The target is the bacterial protein PhnA: MNEKEIFARANNKCELCESEENLTVYEVYKSDDNDGYALLCDKCLSQIESQNYDENHFNCLNNAMWSEVPTVKILSYKIWKALGRSDMTDMMYLTDEEMAVANKTEEVVKDANGNILKAGDSVSVIKDLEVKGAGKTIKRGTVVKNIRMCDVDGHVSCKVDGIGQVYLKTEFLKKI

The starting design is a 75-residue minibinder: QPLSAAVRELMRKHLLAFLEYALERLREDQSEARILEVVREFLEQNGFERFSEEDKAQLIEVLMQALRRRYERNR

Folding the sequences together gives this model.
């Protein structure tokens, strides 16, 4: 789907709140058919990207949740779920495929302050951490550069001078 | 199977009223048969008998699924 087709589908309005201002084509999920995009206004988009949702603003989902567009339904479901509105998600009618996409966790890890961590970032350790099996301690204030994502929930892969490659809990890290 | 435009419009306008109606009437009996009875009563009271048989079947399925999920989640 190209940008022109997305604008036409959306009738030149935000597909969640129907605002006509400052519309951006946003990738909700990756799809081989290139159909995981939605047209969003700045207000919706900023809250989605920060994952800091204003429940009053998202009353608009009372209408958007009934869209025939799968991407809009999936996005509405994810926002209701993040708001803890199981009463709303219980009423939604998604296919098994749409539900699988909606429940697929984006692998996002956050530091102790809630900042998103990405591969290549630098972090500092906020307390002394004992390295299991090595008999060594990573001191508070140690800086680790060029972190890597890993498959262990809530961890990032770090190379620490004098110790080697370790997995550290992101709740004990601070993005620099 | 995608919901018809008529069903989506109806859900958009009436879902919250349906939930209020159903929850009040399902306080003591949440059996499948009772839930279906309440769903059918709501549809009849709101003039939905004039919908096509396919649309009525979709409405019943959606409303039953919503109530099943709610009571299954709560016990």

The site spans two partly helical stretches of the target, one around Asn62, Trp66 and Glu68, the other from Ser86 to Tyr93. The binder meets it with its opening loop and helices 1 and 3. All structures and effects here are computed predictions, with nothing measured in a lab. Each round changes the incumbent, the best binder design so far.

Round 1 makes Arg12→Ala in helix 1, where the arginine lies against target Asn63 and Trp66. The change is predicted to improve binding and is kept. Alanine retains the Asn63 contact, and binder Val62 now reaches Trp66, so the shorter side chain may let the surfaces settle together.

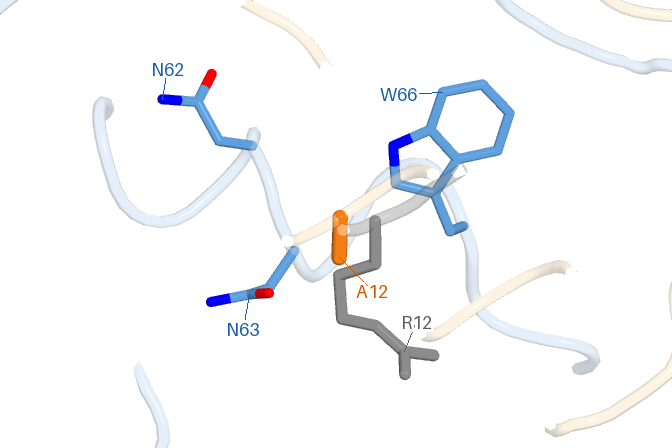
Arg12→Ala near target Asn62, Asn63 and Trp66, with the old side chain gray, the new one orange and target residues blue. Each close-up shows one of several predicted models, with close polar atoms joined by dashes; a bond that most other predictions lack is treated as absent in the text.

Round 2 tries Ala66→Phe in helix 3, where alanine rests on target Met91. Predicted binding is severely impaired, and alanine stays. No reliable bound arrangement emerges, but the ring is probably too bulky here.

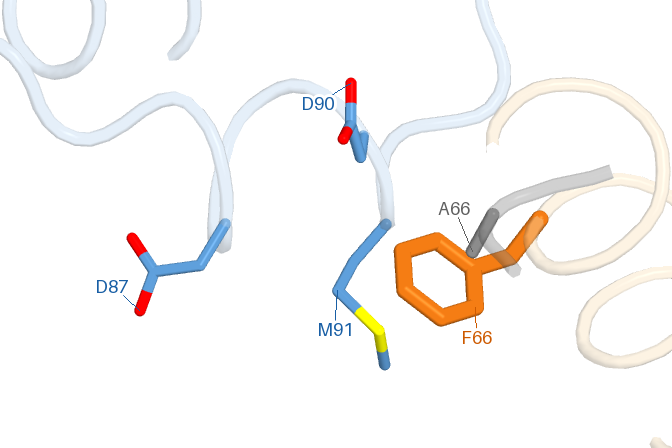
Ala66→Phe beside target Asp87, Asp90 and Met91.

Round 3 combines Gln1→Ser/Leu10→Phe. The loop glutamine only grazes target Tyr93, and the helix 1 leucine has no lasting target contact. The pair is predicted to improve binding greatly and joins the incumbent. Neither new residue gains a contact, and binder Leu15 loses target Met65. The contacts do not explain the gain, and neither change can be credited alone.

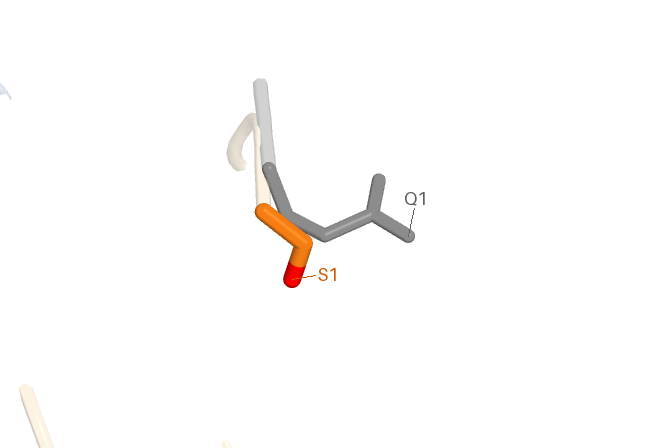
Gln1→Ser, with no target residue near enough to draw.

Round 4 pairs Leu3→Ile/Arg8→Ala. The loop leucine touches target Trp66 and Tyr93. The helix 1 arginine lies against Trp66, hydrogen-bonds to its backbone and forms a salt bridge with target Glu68. A large impairment of binding is predicted, so both changes are dropped. Isoleucine keeps only Trp66, which alanine merely brushes; either loss could matter.

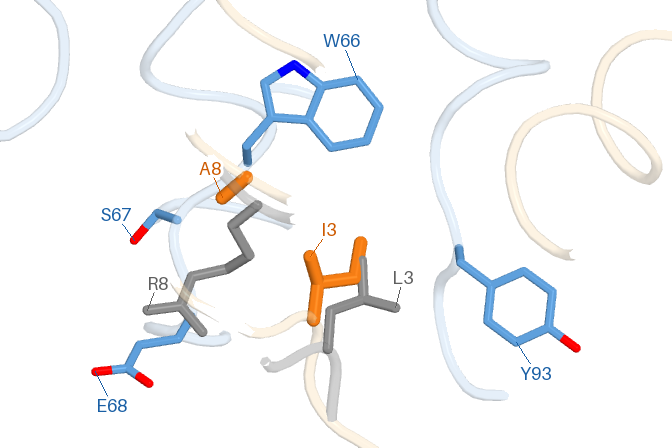
Leu3→Ile/Arg8→Ala with target Trp66, Ser67, Glu68 and Tyr93.

Round 5 makes Arg8→Asn alone, replacing that same partner of target Trp66 and Glu68. It is predicted to impair binding sharply and is discarded. Asparagine still touches Trp66, but the hydrogen bond and salt bridge vanish. A short, neutral amide likely lacks the reach and charge needed.

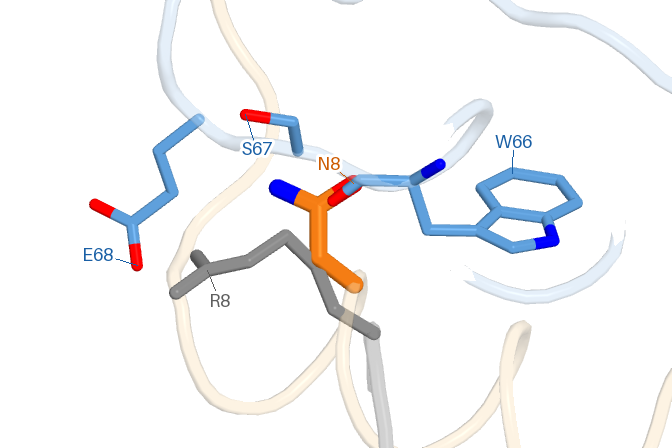
Arg8→Asn near target Trp66, Ser67 and Glu68.

Round 6 tests Leu3→Met at the loop's contact with target Trp66 and Tyr93. Modelled binding is greatly impaired, so leucine remains. Methionine touches only Trp66, and binder Glu61 loses its hydrogen bond to Tyr93. Being hydrophobic is apparently not enough.

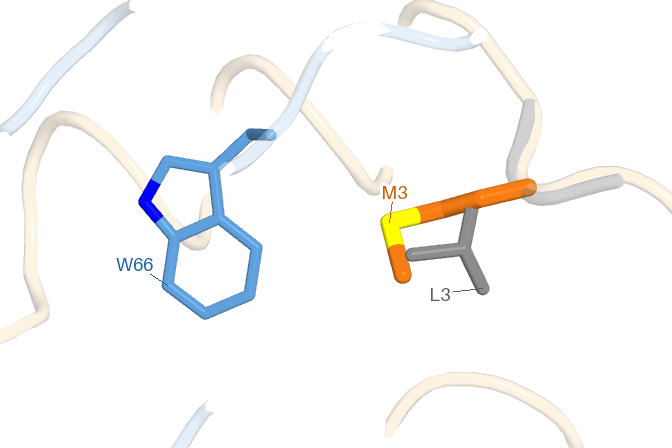
Leu3→Met by target Trp66, with the old binder laid onto the new pose.

Round 7 isolates Leu3→Ile, again starting from contacts with target Trp66 and Tyr93. This is predicted to impair binding severely, and the incumbent stands. Isoleucine only skims Tyr93, and binder Glu61 and Val62 stop packing against that ring. Branching nearer the backbone probably spoils a fit that depends on leucine's shape.

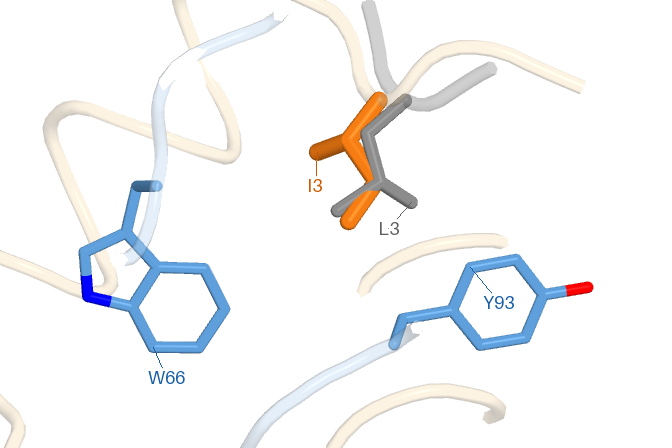
Leu3→Ile with target Trp66 and Tyr93.

Round 8 makes Leu15→His in helix 1, where leucine contacts target Asn62, Met88 and Met91. Predicted binding improves, giving a new incumbent. Histidine hydrogen-bonds to target Asn62 and Trp66 while nestling against both, plus Met65 and Met91. Binder Leu16 and Leu19 pick up target Met88 and Asp87, respectively. A compact polar ring seems to suit this partly polar, partly greasy patch.

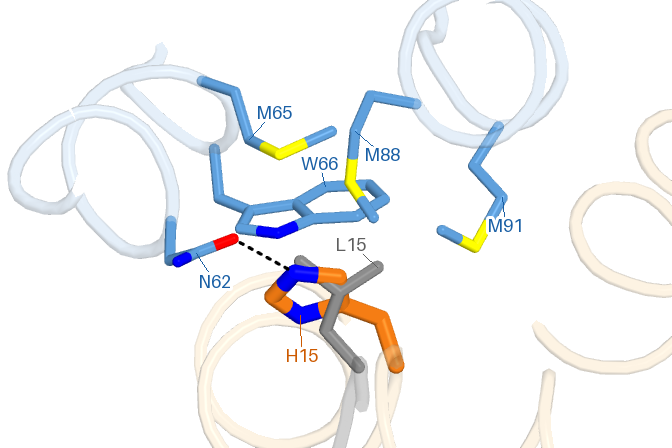
Leu15→His among target Asn62, Met65, Trp66, Met88 and Met91.

Round 9 brings Glu61→Arg/Gln65→His to helix 3. The glutamate hydrogen-bonds to target Tyr93, and the glutamine to the backbone of target Met92. Together the changes are predicted to impair binding, and neither is kept. Arginine hardly reaches Tyr93, though histidine leans on it. Losing both hydrogen bonds is a plausible cause, but their shares cannot be separated.

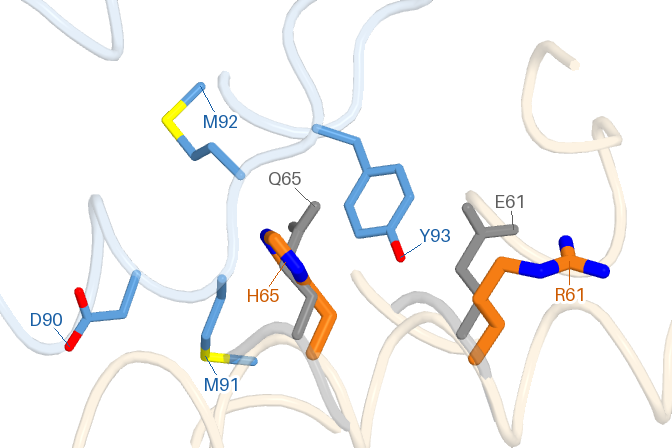
Glu61→Arg/Gln65→His beside target Asp90, Met91, Met92 and Tyr93.

Round 10 tries Ala66→Asn at the contact with target Met91. The prediction is impaired binding, so alanine stays. Asparagine touches target Asp90 as well as Met91, while binder Leu19 loses target Asp87. The added contact may not repay the cost of fitting a larger, polar group here.

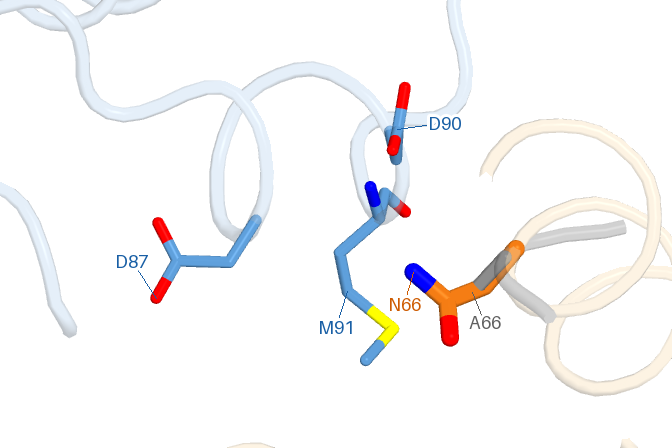
Ala66→Asn near target Asp87, Asp90 and Met91.

Round 11 combines Arg69→Pro/Arg70→Asn in helix 3. Binder Arg69 hydrogen-bonds to the backbone of target Asp90 and Met92, while Arg70 just brushes target Asp87 and Asp90. The pair is predicted to impair binding greatly and is rejected. Proline touches Asp90 without those bonds, asparagine has no stable contact, and binder Arg73 loses its salt bridge to Asp90. Proline may also distort the helix, though its effect is not isolated.

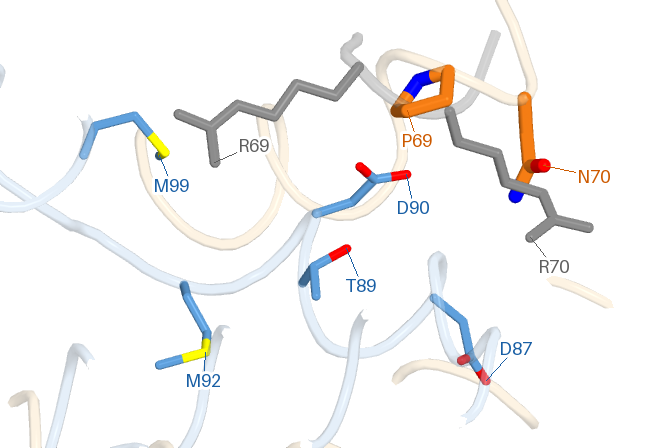
Arg69→Pro/Arg70→Asn with target Asp87, Thr89, Asp90 and Met92.

Round 12 makes Met11→Ser/Arg73→Trp. The helix 1 methionine lies on target Trp66, and the helix 3 arginine pairs with target Asp90. Computed binding is impaired, leaving the incumbent in place. Serine still touches Trp66, but the new tryptophan finds no steady partner. The lost salt bridge, the smaller side chain at position 11, or both may be responsible.

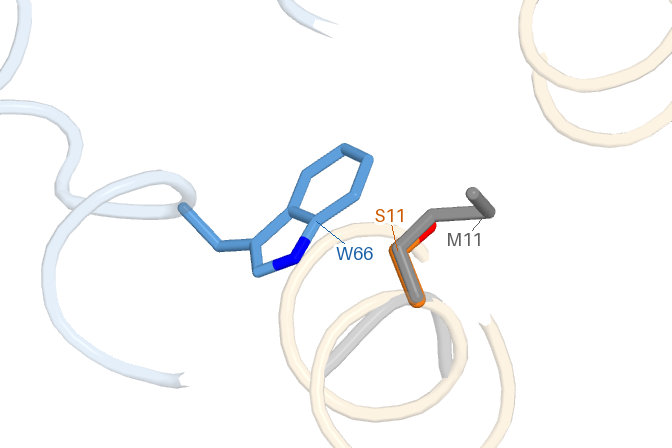
Met11→Ser against target Trp66.

Round 13 tests Ala66→Ile, again at the contact with target Met91. It is predicted to impair binding and is set aside. Isoleucine keeps that contact, but binder Gln65 loses its bond to the target Met92 backbone. With aromatic, polar and aliphatic replacements all faring worse, size is the likely constraint.

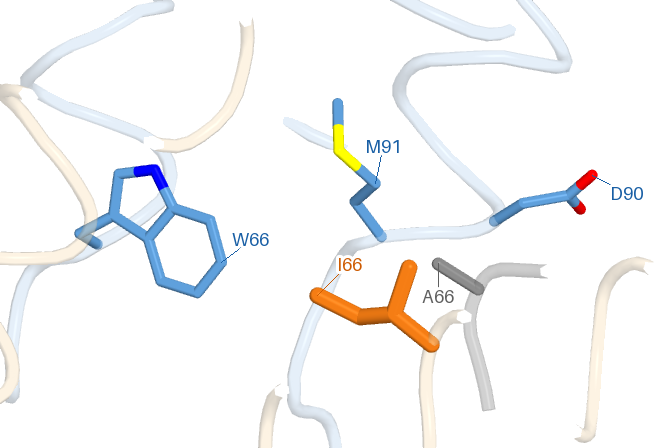
Ala66→Ile near target Trp66, Asp90 and Met91.

Round 14 makes the reversal Ala12→Arg, where alanine now touches target Trp66. Predicted binding is essentially unchanged, and alanine is retained. Arginine contacts Trp66 and hydrogen-bonds to target Asn63, but binder Arg8 loses Trp66 and binder Gln65 its backbone bond. These shifts may cancel, and alanine's earlier advantage appears to depend on the surrounding sequence.

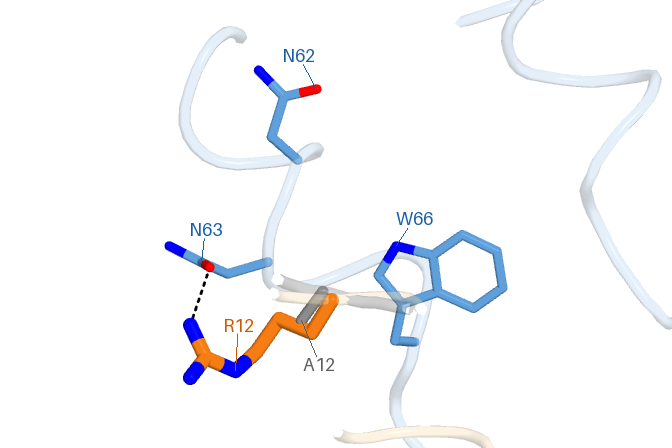
Ala12→Arg beside target Asn62, Asn63 and Trp66.

Round 15 tries His15→Tyr, replacing the ring that hydrogen-bonds to target Asn62 and Trp66. Binding is predicted to be severely impaired, so histidine stays. Tyrosine keeps only the Asn62 bond, and binder Leu16 and Leu19 lose target Met88 and Asp87. The larger ring still packs, but may displace this part of helix 1.

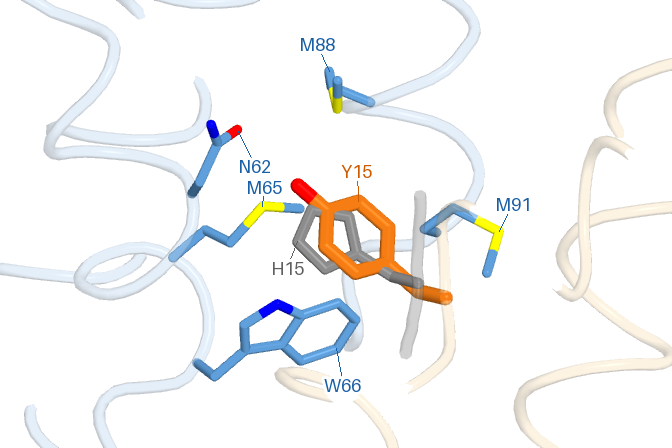
His15→Tyr among target Asn62, Met65, Trp66, Met88 and Met91.

Round 16 makes His15→Asn, where histidine also lies against target Met65 and Met91. The change is predicted to impair binding and is not adopted. Asparagine touches only Met91 and makes neither hydrogen bond, suggesting that polarity without histidine's reach and shape is insufficient.

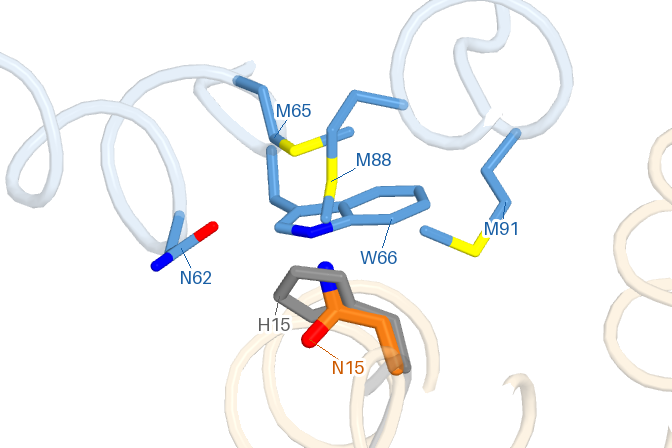
His15→Asn with target Asn62, Met65, Trp66, Met88 and Met91.

The best design overall is the incumbent from round 8, carrying Gln1→Ser/Leu10→Phe/Arg12→Ala/Leu15→His. Its interface is confidently modelled, and its predicted binding is greatly improved over the start.

Its sequence is: SPLSAAVREFMAKHHLAFLEYALERLREDQSEARILEVVREFLEQNGFERFSEEDKAQLIEVLMQALRRRYERNR

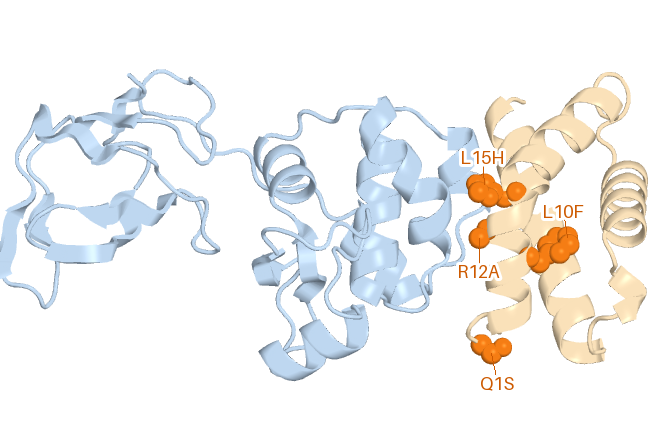
The whole final complex, with the target pale blue, the binder pale orange and side chains that differ from the start as orange spheres.

Against this target, the predictions favor a binder with leucine at position 3 for target Tyr93, arginine at 8 for target Glu68, and histidine at 15 to hydrogen-bond with target Asn62 and Trp66. On helix 3 they favor a small alanine at 66 against target Met91. Paired changes also suggest keeping the polar links from binder Glu61, Gln65, Arg69 and Arg73 to target Asp90, Met92 and Tyr93, along with binder Met11 on target Trp66. Binder Ser1 and Phe10 are favored together for unclear reasons, while position 12 accepts alanine or arginine in the best design. The predictions argue against added bulk at 66, isoleucine or methionine at 3, a short neutral residue at 8, tyrosine or asparagine at 15, and probably proline within helix 3.